Substitutions in a nanobody designed against a CspA family cold shock protein

The starting design is a nanobody (VHH) that sits against a largely loop-formed surface of a CspA family cold shock protein from Actinomycetes. All structures and binding outcomes here are predictions, with no experimental measurements behind them.

Target: MSDRASGVVKWFNQARGYGYIDADDGSEVRVAKEALDDFPFLTEGLRVTYLPVADADGSVHAEHVRVVE

Starting nanobody: EVQLVESGGGLVQPGGSLRLSCAASGRSFSSYALAWYRQAPGKGRELVAGIGRTGLAVYADSVKGRFTISRDNAKNTLYLQMNSLRPEDTAVYYCAATTKVYSSGGRRSSYWQDYWGQGTLVTVSS

The two are predicted to dock like this:
């Protein structure tokens, strides 16, 4: 069993360096370019895997984000 | 440090094609993610296309199907093939190389370190 989750990039603002993933479980997960493993670029519609990390306020952000196909 | 020099810009009519090149010196491109950005007058710099170390490419929606990013690590060169050019493609195009760097300032962190070329002007006008 892997701790990694999957989702599709909802949007990513290249200038500000952040965006959101529509996770496969239905949740919305914040992603920053610093969390990307291979390169600091995302765009709407890319499928990604990531490690979900809970924040103190109960929201989730992504770390170790990788683009799959 | 890596130094980047763009070339291939110029004046072209709508519907025309250009191929931009970015030559690197000082270090090999093979360890970098690479990108083309552009900046039109009065606007912010925007990503045009990016390409990872493994060759995975990402494109801005406005250029998909018209532009192709590629890299030749043996020649230490990044390319942008631009077809079906439109007046709204007019901009200064910048080559960028980026890599992850760990901070050594007493806490563990990483960030993307960017290196930029000087830019090459593309003007699309009849």
């Amino acid at each position: 069993m892997s701790d990694r989750a999957s989702g599709v990039v909802k949007w990513f603002n290249q200038a500000r360096g952040y965006g959101y993933i529509d996770a496969d479980d239905g949740s919305e997960v914040r992603v920053a370019k610093e969390a990307l493993d291979d390169f600091p670029f995302l765009t709407e519609g890319l499928r990604v895997t990531y490690l979900p990390v809970a924040d103190a306020d109960g929201s989730v952000h992504a770390e170790h984000v990788r683009v799959v196909e | 440090e890596v130094q980047l020099v763009e070339s291939g810009g110029g004046l072209v009519q709508p519907g025309g094609s250009l191929r931009l090149s970015c030559a690197a010196s000082g270090r090999s491109f093979s360890s970098y993610a690479l990108a083309w950005y552009r900046q039109a007058p009065g606007k912010g710099r925007e990503l045009v296309a990016g390409i990872g170390r493994t060759g995975l490419a990402v494109y801005a929606d406005s250029v998909k199907g018209r532009f192709t990013i590629s890299r030749d690590n043996a020649k230490n060169t990044l390319y942008l093939q631009m077809n079906s050019l439109r007046p709204e493609d007019t901009a200064v195009y910048y080559c960028a190389a980026t890599t992850k760097v760990y901070s050594s300032g007493g806490r563990r962190s990483s960030y993307w370190q960017d290196y930029w070329g000087q830019g090459t002007l593309v003007t699309v006008s009849s």

Numbering is sequential along each chain. The interface centres on target F39, P40 and F41. Nanobody A33, L56 and V58 lie against target F39, nanobody T98 against target P40, and nanobody A35, Y37 and L47 against target F41. From CDR3, K100 and W112 hydrogen-bond to the target backbone. Each mutant is made from the current lead, initially this design.

In G50V/W112H, the original CDR2 glycine grazes target F41, while the tryptophan bonds to the target K33 backbone and covers K33 and D37 through P40. Introducing the pair is predicted to lower binding sharply. No reliable pose emerges. Histidine may be too small to replace the indole, although the valine could also be responsible.

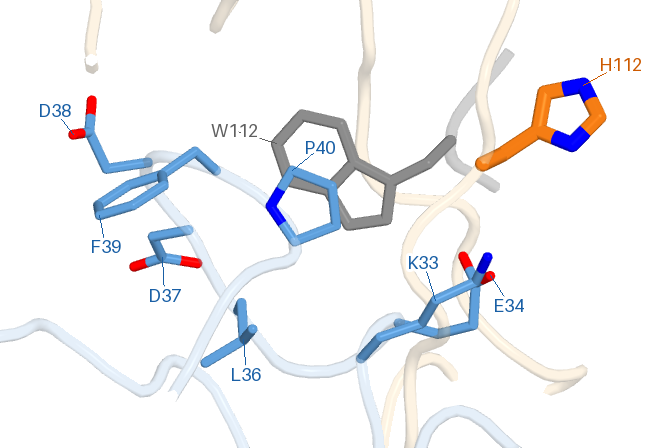
W112H overlaid on the earlier pose, with the old side chain gray, the new one orange, and target K33, E34 and L36 through P40 blue. These views use one predicted model apiece and draw its polar contacts as dashes; the text follows the consensus of the predictions, so the two can differ.

L56T/W112S replaces the same tryptophan and a CDR2 leucine that touches target F39 and V67. If these substitutions were made, binding would probably be severely compromised. The complex cannot be placed with confidence, plausibly because both positions lose hydrophobic surface.

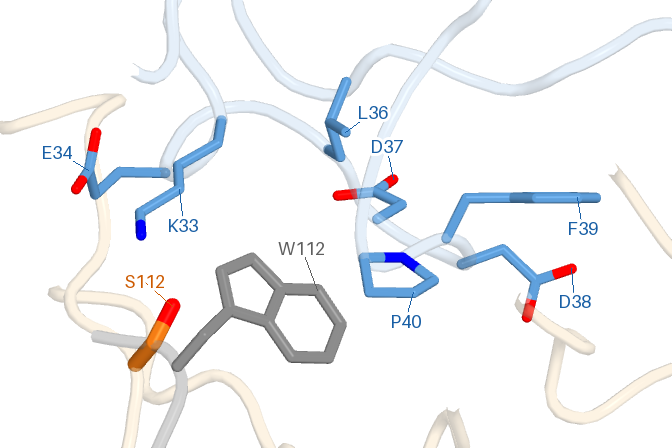
W112S beside target K33, E34 and L36 through P40.

G50M/S110N/W112Y alters the glycine and tryptophan along with a CDR3 serine that skims target E34. In silico, affinity declines steeply relative to the current lead. Tyrosine keeps an aromatic ring, but without a dependable pose the cause is unresolved.

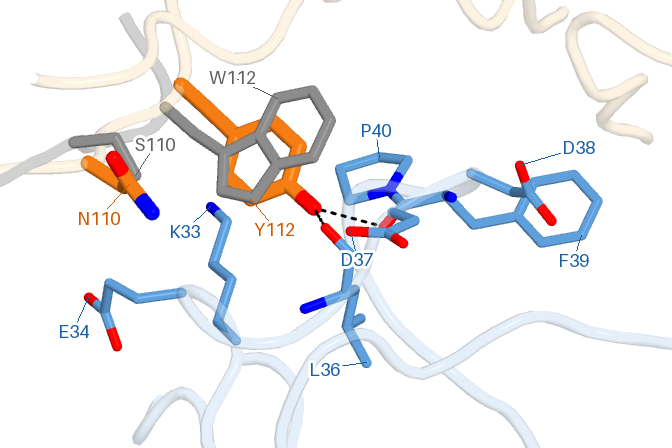
W112Y and S110N near target K33, E34 and L36 through P40.

In V58I/K100R/S109H, the CDR2 valine touches target F39 and T43, the lysine bonds to the backbone of target E34 and L36, and the CDR3 serine has no stable contact. Introducing all three is predicted to raise binding, and this mutant becomes the current lead. The isoleucine reaches target F39, F41, L42 and L46, the arginine keeps the backbone bonds, and the histidine finds no steady partner. Fuller hydrophobic packing is the likeliest explanation, though it is not isolated.

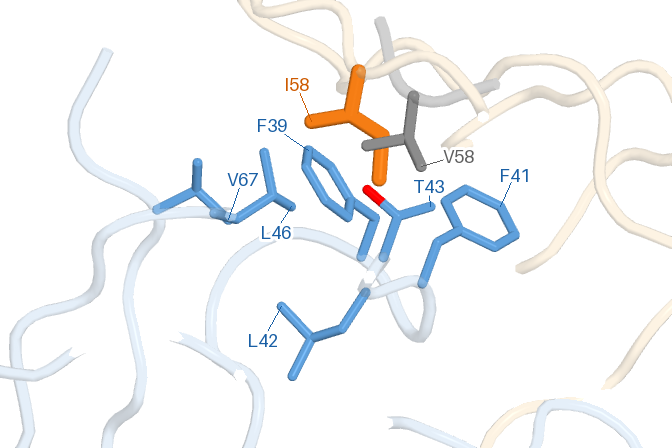
V58I among target F39, F41, L42, T43 and L46.

I58V/R100K/S103G reverts that isoleucine and the backbone-binding arginine, and replaces a CDR3 serine with no lasting target contact. With these changes, binding would probably be weakened. The valine misses target L42 while the lysine retains both bonds, consistent with a benefit from isoleucine's extra carbon.

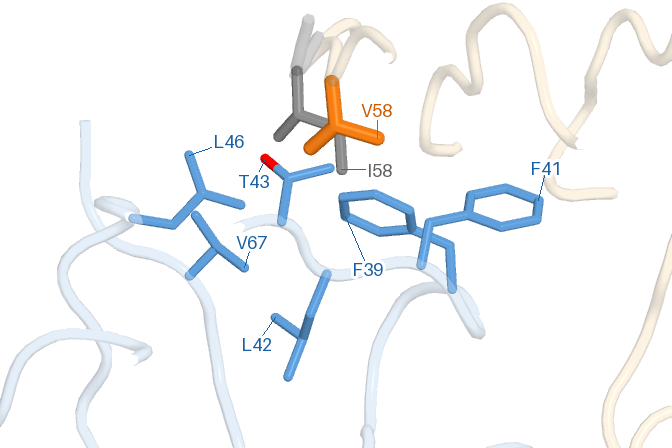
I58V among target F39, F41, L42, T43 and L46.

L34S/W112Y changes a CDR1 leucine at the margin of target F41 and the tryptophan covering target K33 and D38 through P40. Computed affinity falls below that of the current lead. The tyrosine touches target K33, E34 and P40 and bonds to the L36 and D37 backbone, but leaves D38 and F39. Nanobody A33 shifts from target F39 to P40 and F41, and nanobody D114 gains a salt bridge to target K33. These gains may not repay the reduced coverage of target F39.

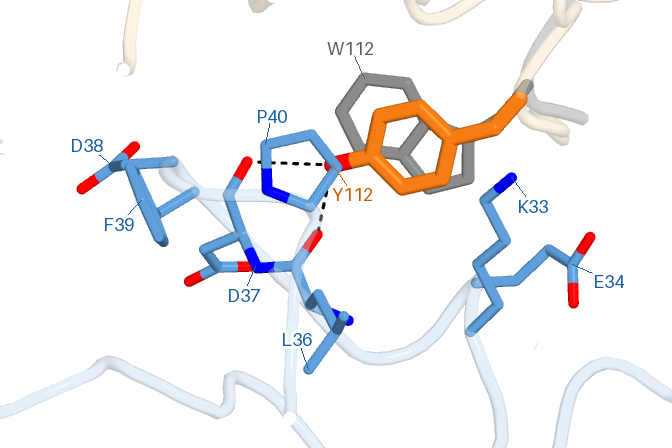
W112Y beside target K33, E34 and L36 through P40.

I58F/Y111A/W112S replaces the isoleucine in the target's hydrophobic patch, a CDR3 tyrosine that brushes target E34, and the tryptophan. Introducing them is expected to lower binding greatly. No convincing pose is found; crowding by phenylalanine and loss of the indole are both possible causes.

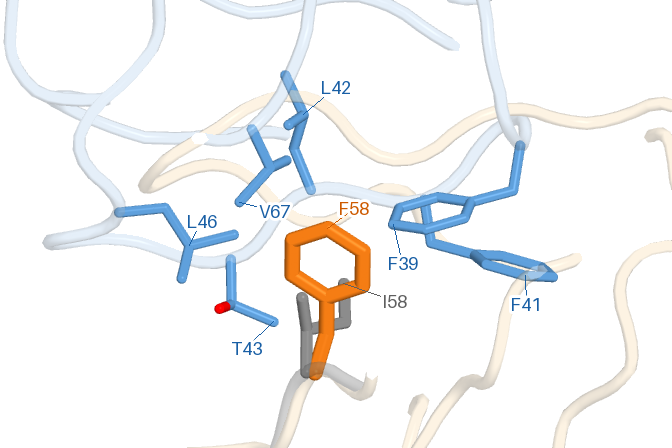
I58F overlaid on the earlier pose, with target F39, F41, L42 and L46.

L34F acts alone on the CDR1 leucine that only grazes target F41. If it were made, binding would probably be improved, and it is carried forward. The phenylalanine is equally peripheral and nanobody A33 loses its contact with target F39, so the contacts do not explain the gain. An effect on the nanobody's internal packing is conceivable.

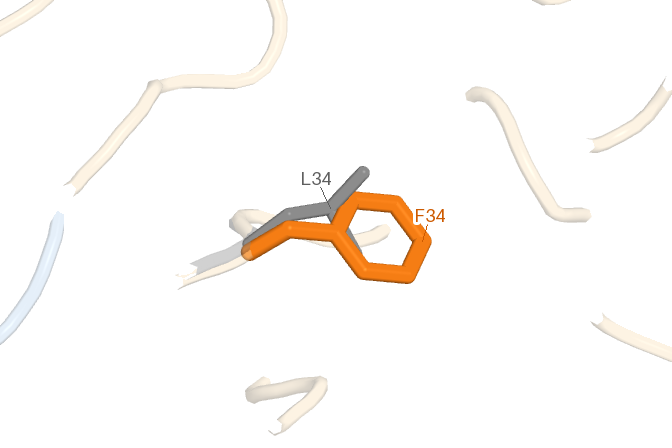
L34F, with no target residue near enough to be drawn.

In A35V/Y59N, the CDR1 alanine rests against target F41 and the CDR2 tyrosine makes a backbone hydrogen bond to target T43. In silico, affinity drops far below that of the current lead. The valine still meets target F41, but the T43 bond disappears, nanobody Y37 and T98 lose target F41, and nanobody L56 loses target F39. A branched residue at position 35 may push the target ring away from its other partners.

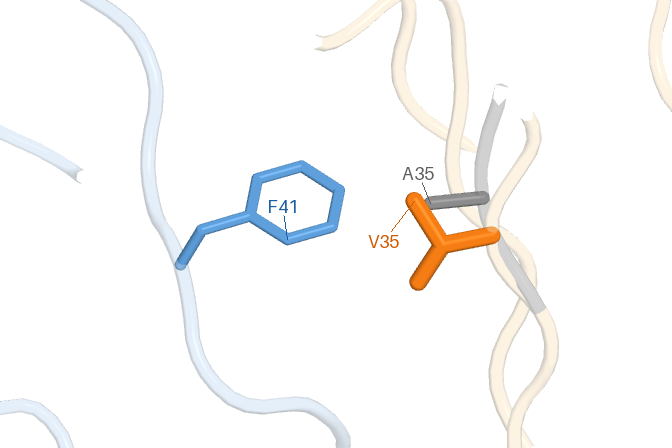
A35V beside target F41.

Y59F/R100N changes that tyrosine and the arginine bonded to the backbone of target E34 and L36. Introducing both is predicted to lower binding drastically. The pose becomes uncertain. Asparagine may be too short to reach the target backbone, though loss of the tyrosine hydroxyl could contribute.

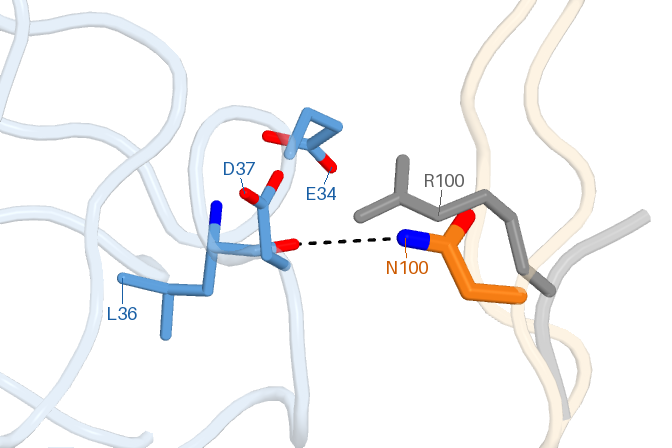
R100N near target E34, L36 and D37.

T98F/R100K replaces a CDR3 threonine touching target P40 and F41, together with the same arginine. With this pair, binding would probably be improved, and the mutant becomes the current lead. Both new residues keep their predecessors' partners. Nanobody A33 regains target F39, while nanobody Y37, L56 and Y59 lose their links to target F41, F39 and T43, respectively. An aromatic ring plausibly offers the target's proline and phenylalanine a broader nonpolar face than threonine does.

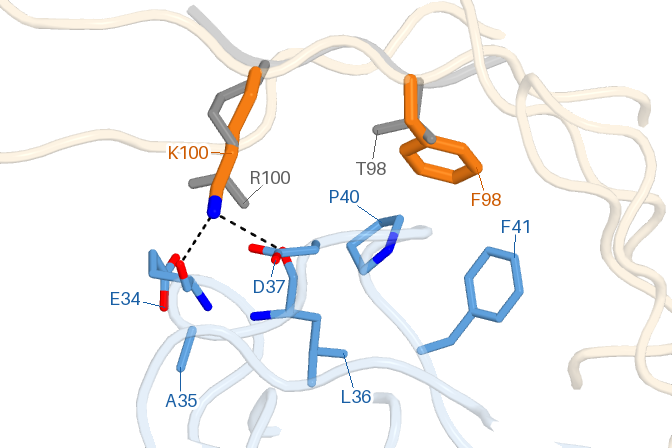
T98F and R100K with target E34 through D37, P40 and F41.

I51Y/I58V alters two CDR2 isoleucines, the first skimming target F39 and the second contacting target F39, F41, L42 and L46. Modelled affinity declines markedly. The tyrosine adds no contact, and the valine again misses target L42. That small change may not explain so large a loss, and the bulky tyrosine might also disturb the nanobody fold.

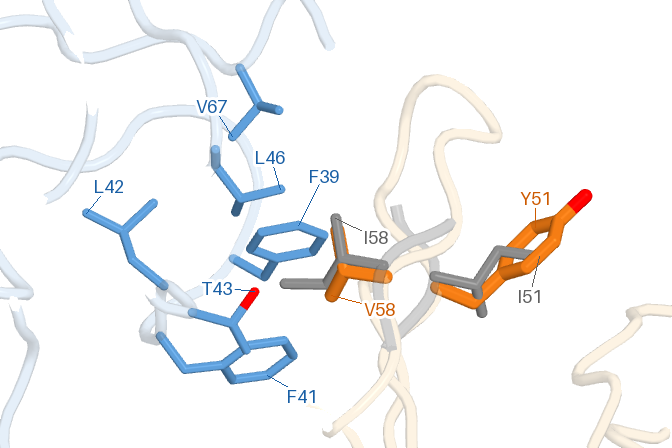
I51Y and I58V with target F39, F41, L42 and L46.

I51P/G52E changes neighbouring CDR2 residues that lightly touch target F39 and, for the glycine, D38. Introducing them is predicted to lower binding substantially. The proline meets target F39 and nanobody W112 gains a bond to the target L36 backbone, but the glutamate has no stable partner. Nanobody A35, L56 and I58 lose target F41, V67 and F39, respectively. Proline may distort CDR2, and glutamate may be repelled by target D38.

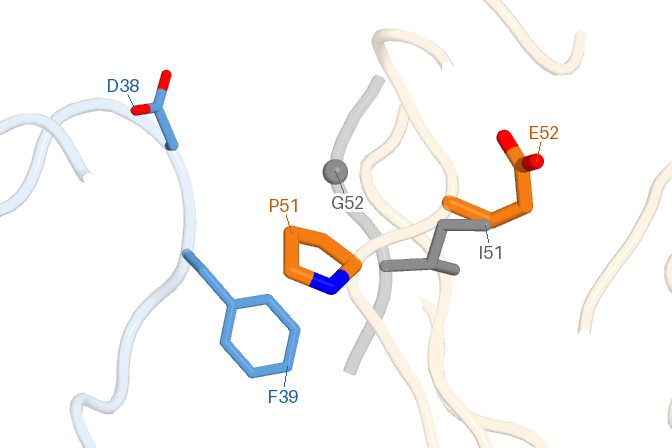
I51P and G52E near target D38 and F39.

F98A removes the CDR3 ring lying against target P40 and F41. If it were made, binding would probably be compromised. The alanine retains only target P40, although nanobody L56 regains target F39 and nanobody W112 bonds to the target L36 backbone. This single substitution supports a contribution from the ring, probably through target F41.

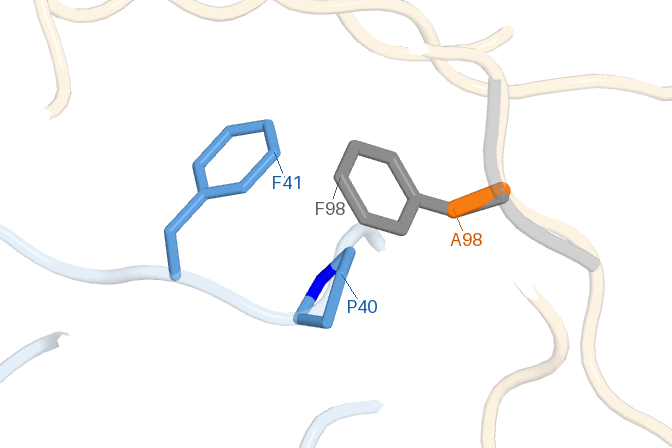
F98A beside target P40 and F41.

In G50P/L56D, the glycine lies at the edge of target F41 and the leucine contacts target V67. In silico, affinity falls steeply. The proline meets target F39 and F41, but nanobody A35 and I58 lose that F41 ring, and the aspartate merely brushes target F39. Proline may displace better packing, while a carboxylate is a poor match for this nonpolar surface.

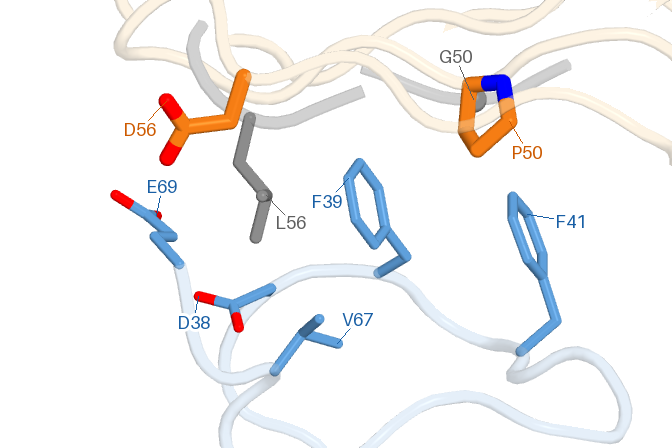
G50P and L56D with target D38, F39, F41, V67 and E69.

A33L/G50F/S110R enlarges a CDR1 alanine resting on target F39 and two residues that graze target F41 and E34, respectively. Introducing the three is expected to lower binding severely. No trustworthy pose results, possibly because the added bulk leaves too little room for the target's phenylalanines.

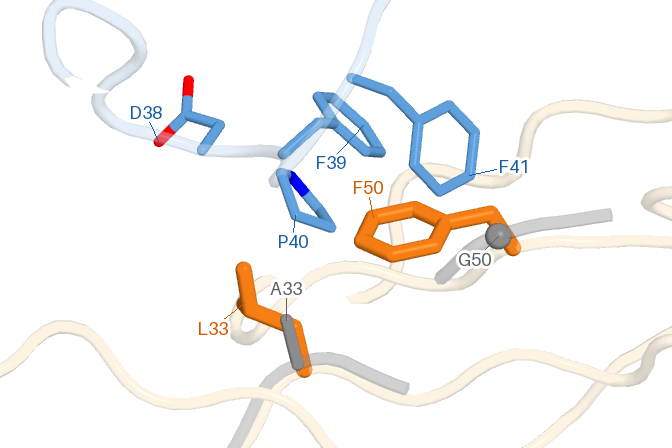
A33L and G50F near target D38 through F41.

A35T/F98I replaces the alanine against target F41 and the phenylalanine against target P40 and F41. With both changes, binding would probably be much weaker. The threonine keeps target F41 and nanobody W112 adds target L36, but the isoleucine reaches only target P40. The loss exceeds that of F98A, suggesting that branching at position 35, position 98 or both carries a further cost.

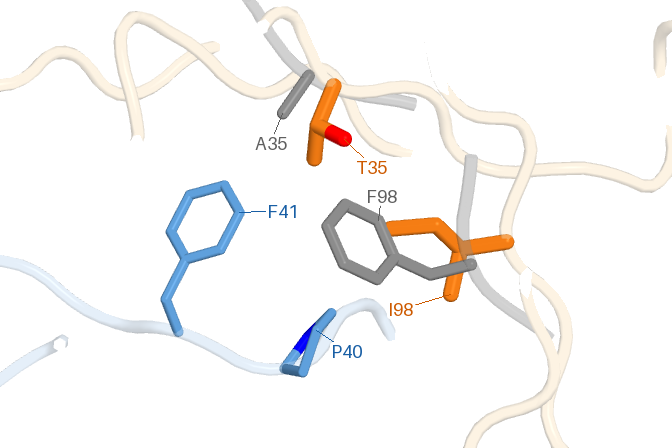
A35T and F98I beside target P40 and F41.

The best design overall is L34F/V58I/T98F/S109H, with position 100 back to lysine. It is predicted to bind far better than the starting design, and its confidently modelled interface also includes a hydrogen bond from nanobody R53 to the target D37 backbone.

Final nanobody: EVQLVESGGGLVQPGGSLRLSCAASGRSFSSYAFAWYRQAPGKGRELVAGIGRTGLAIYADSVKGRFTISRDNAKNTLYLQMNSLRPEDTAVYYCAAFTKVYSSGGRRHSYWQDYWGQGTLVTVSS

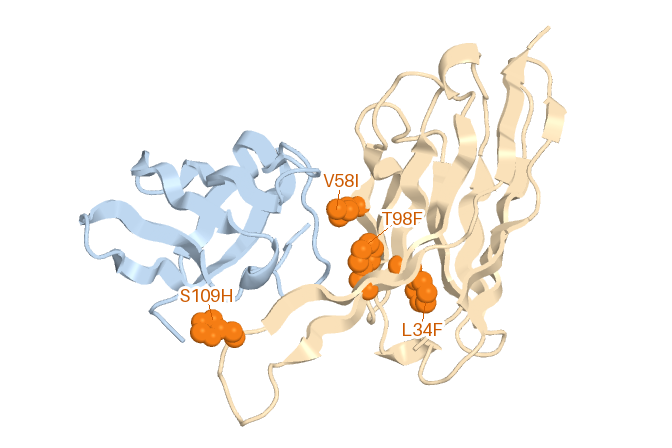
The final complex, with the target pale blue, the nanobody pale orange, and side chains that differ from the start as orange spheres.

The predictions favor a binder that encloses target F39, P40 and F41 in nonpolar side chains and hydrogen-bonds to the backbone just before them. On the nanobody, this means tryptophan at 112, phenylalanine at 98, isoleucine at 58, the retained leucines at 47 and 56, and a long donor, lysine or arginine, at 100. Phenylalanine at 34 helps for reasons the contacts do not reveal, and histidine at 109 has no demonstrated role. The predictions disfavor enlarging the nanobody's small residues at 33, 35 and 50, shrinking those at 58, 98 and 112, and placing proline or acidic residues in CDR2. Except for F98A, these warnings rest on combined substitutions, so the cost of each alone remains uncertain.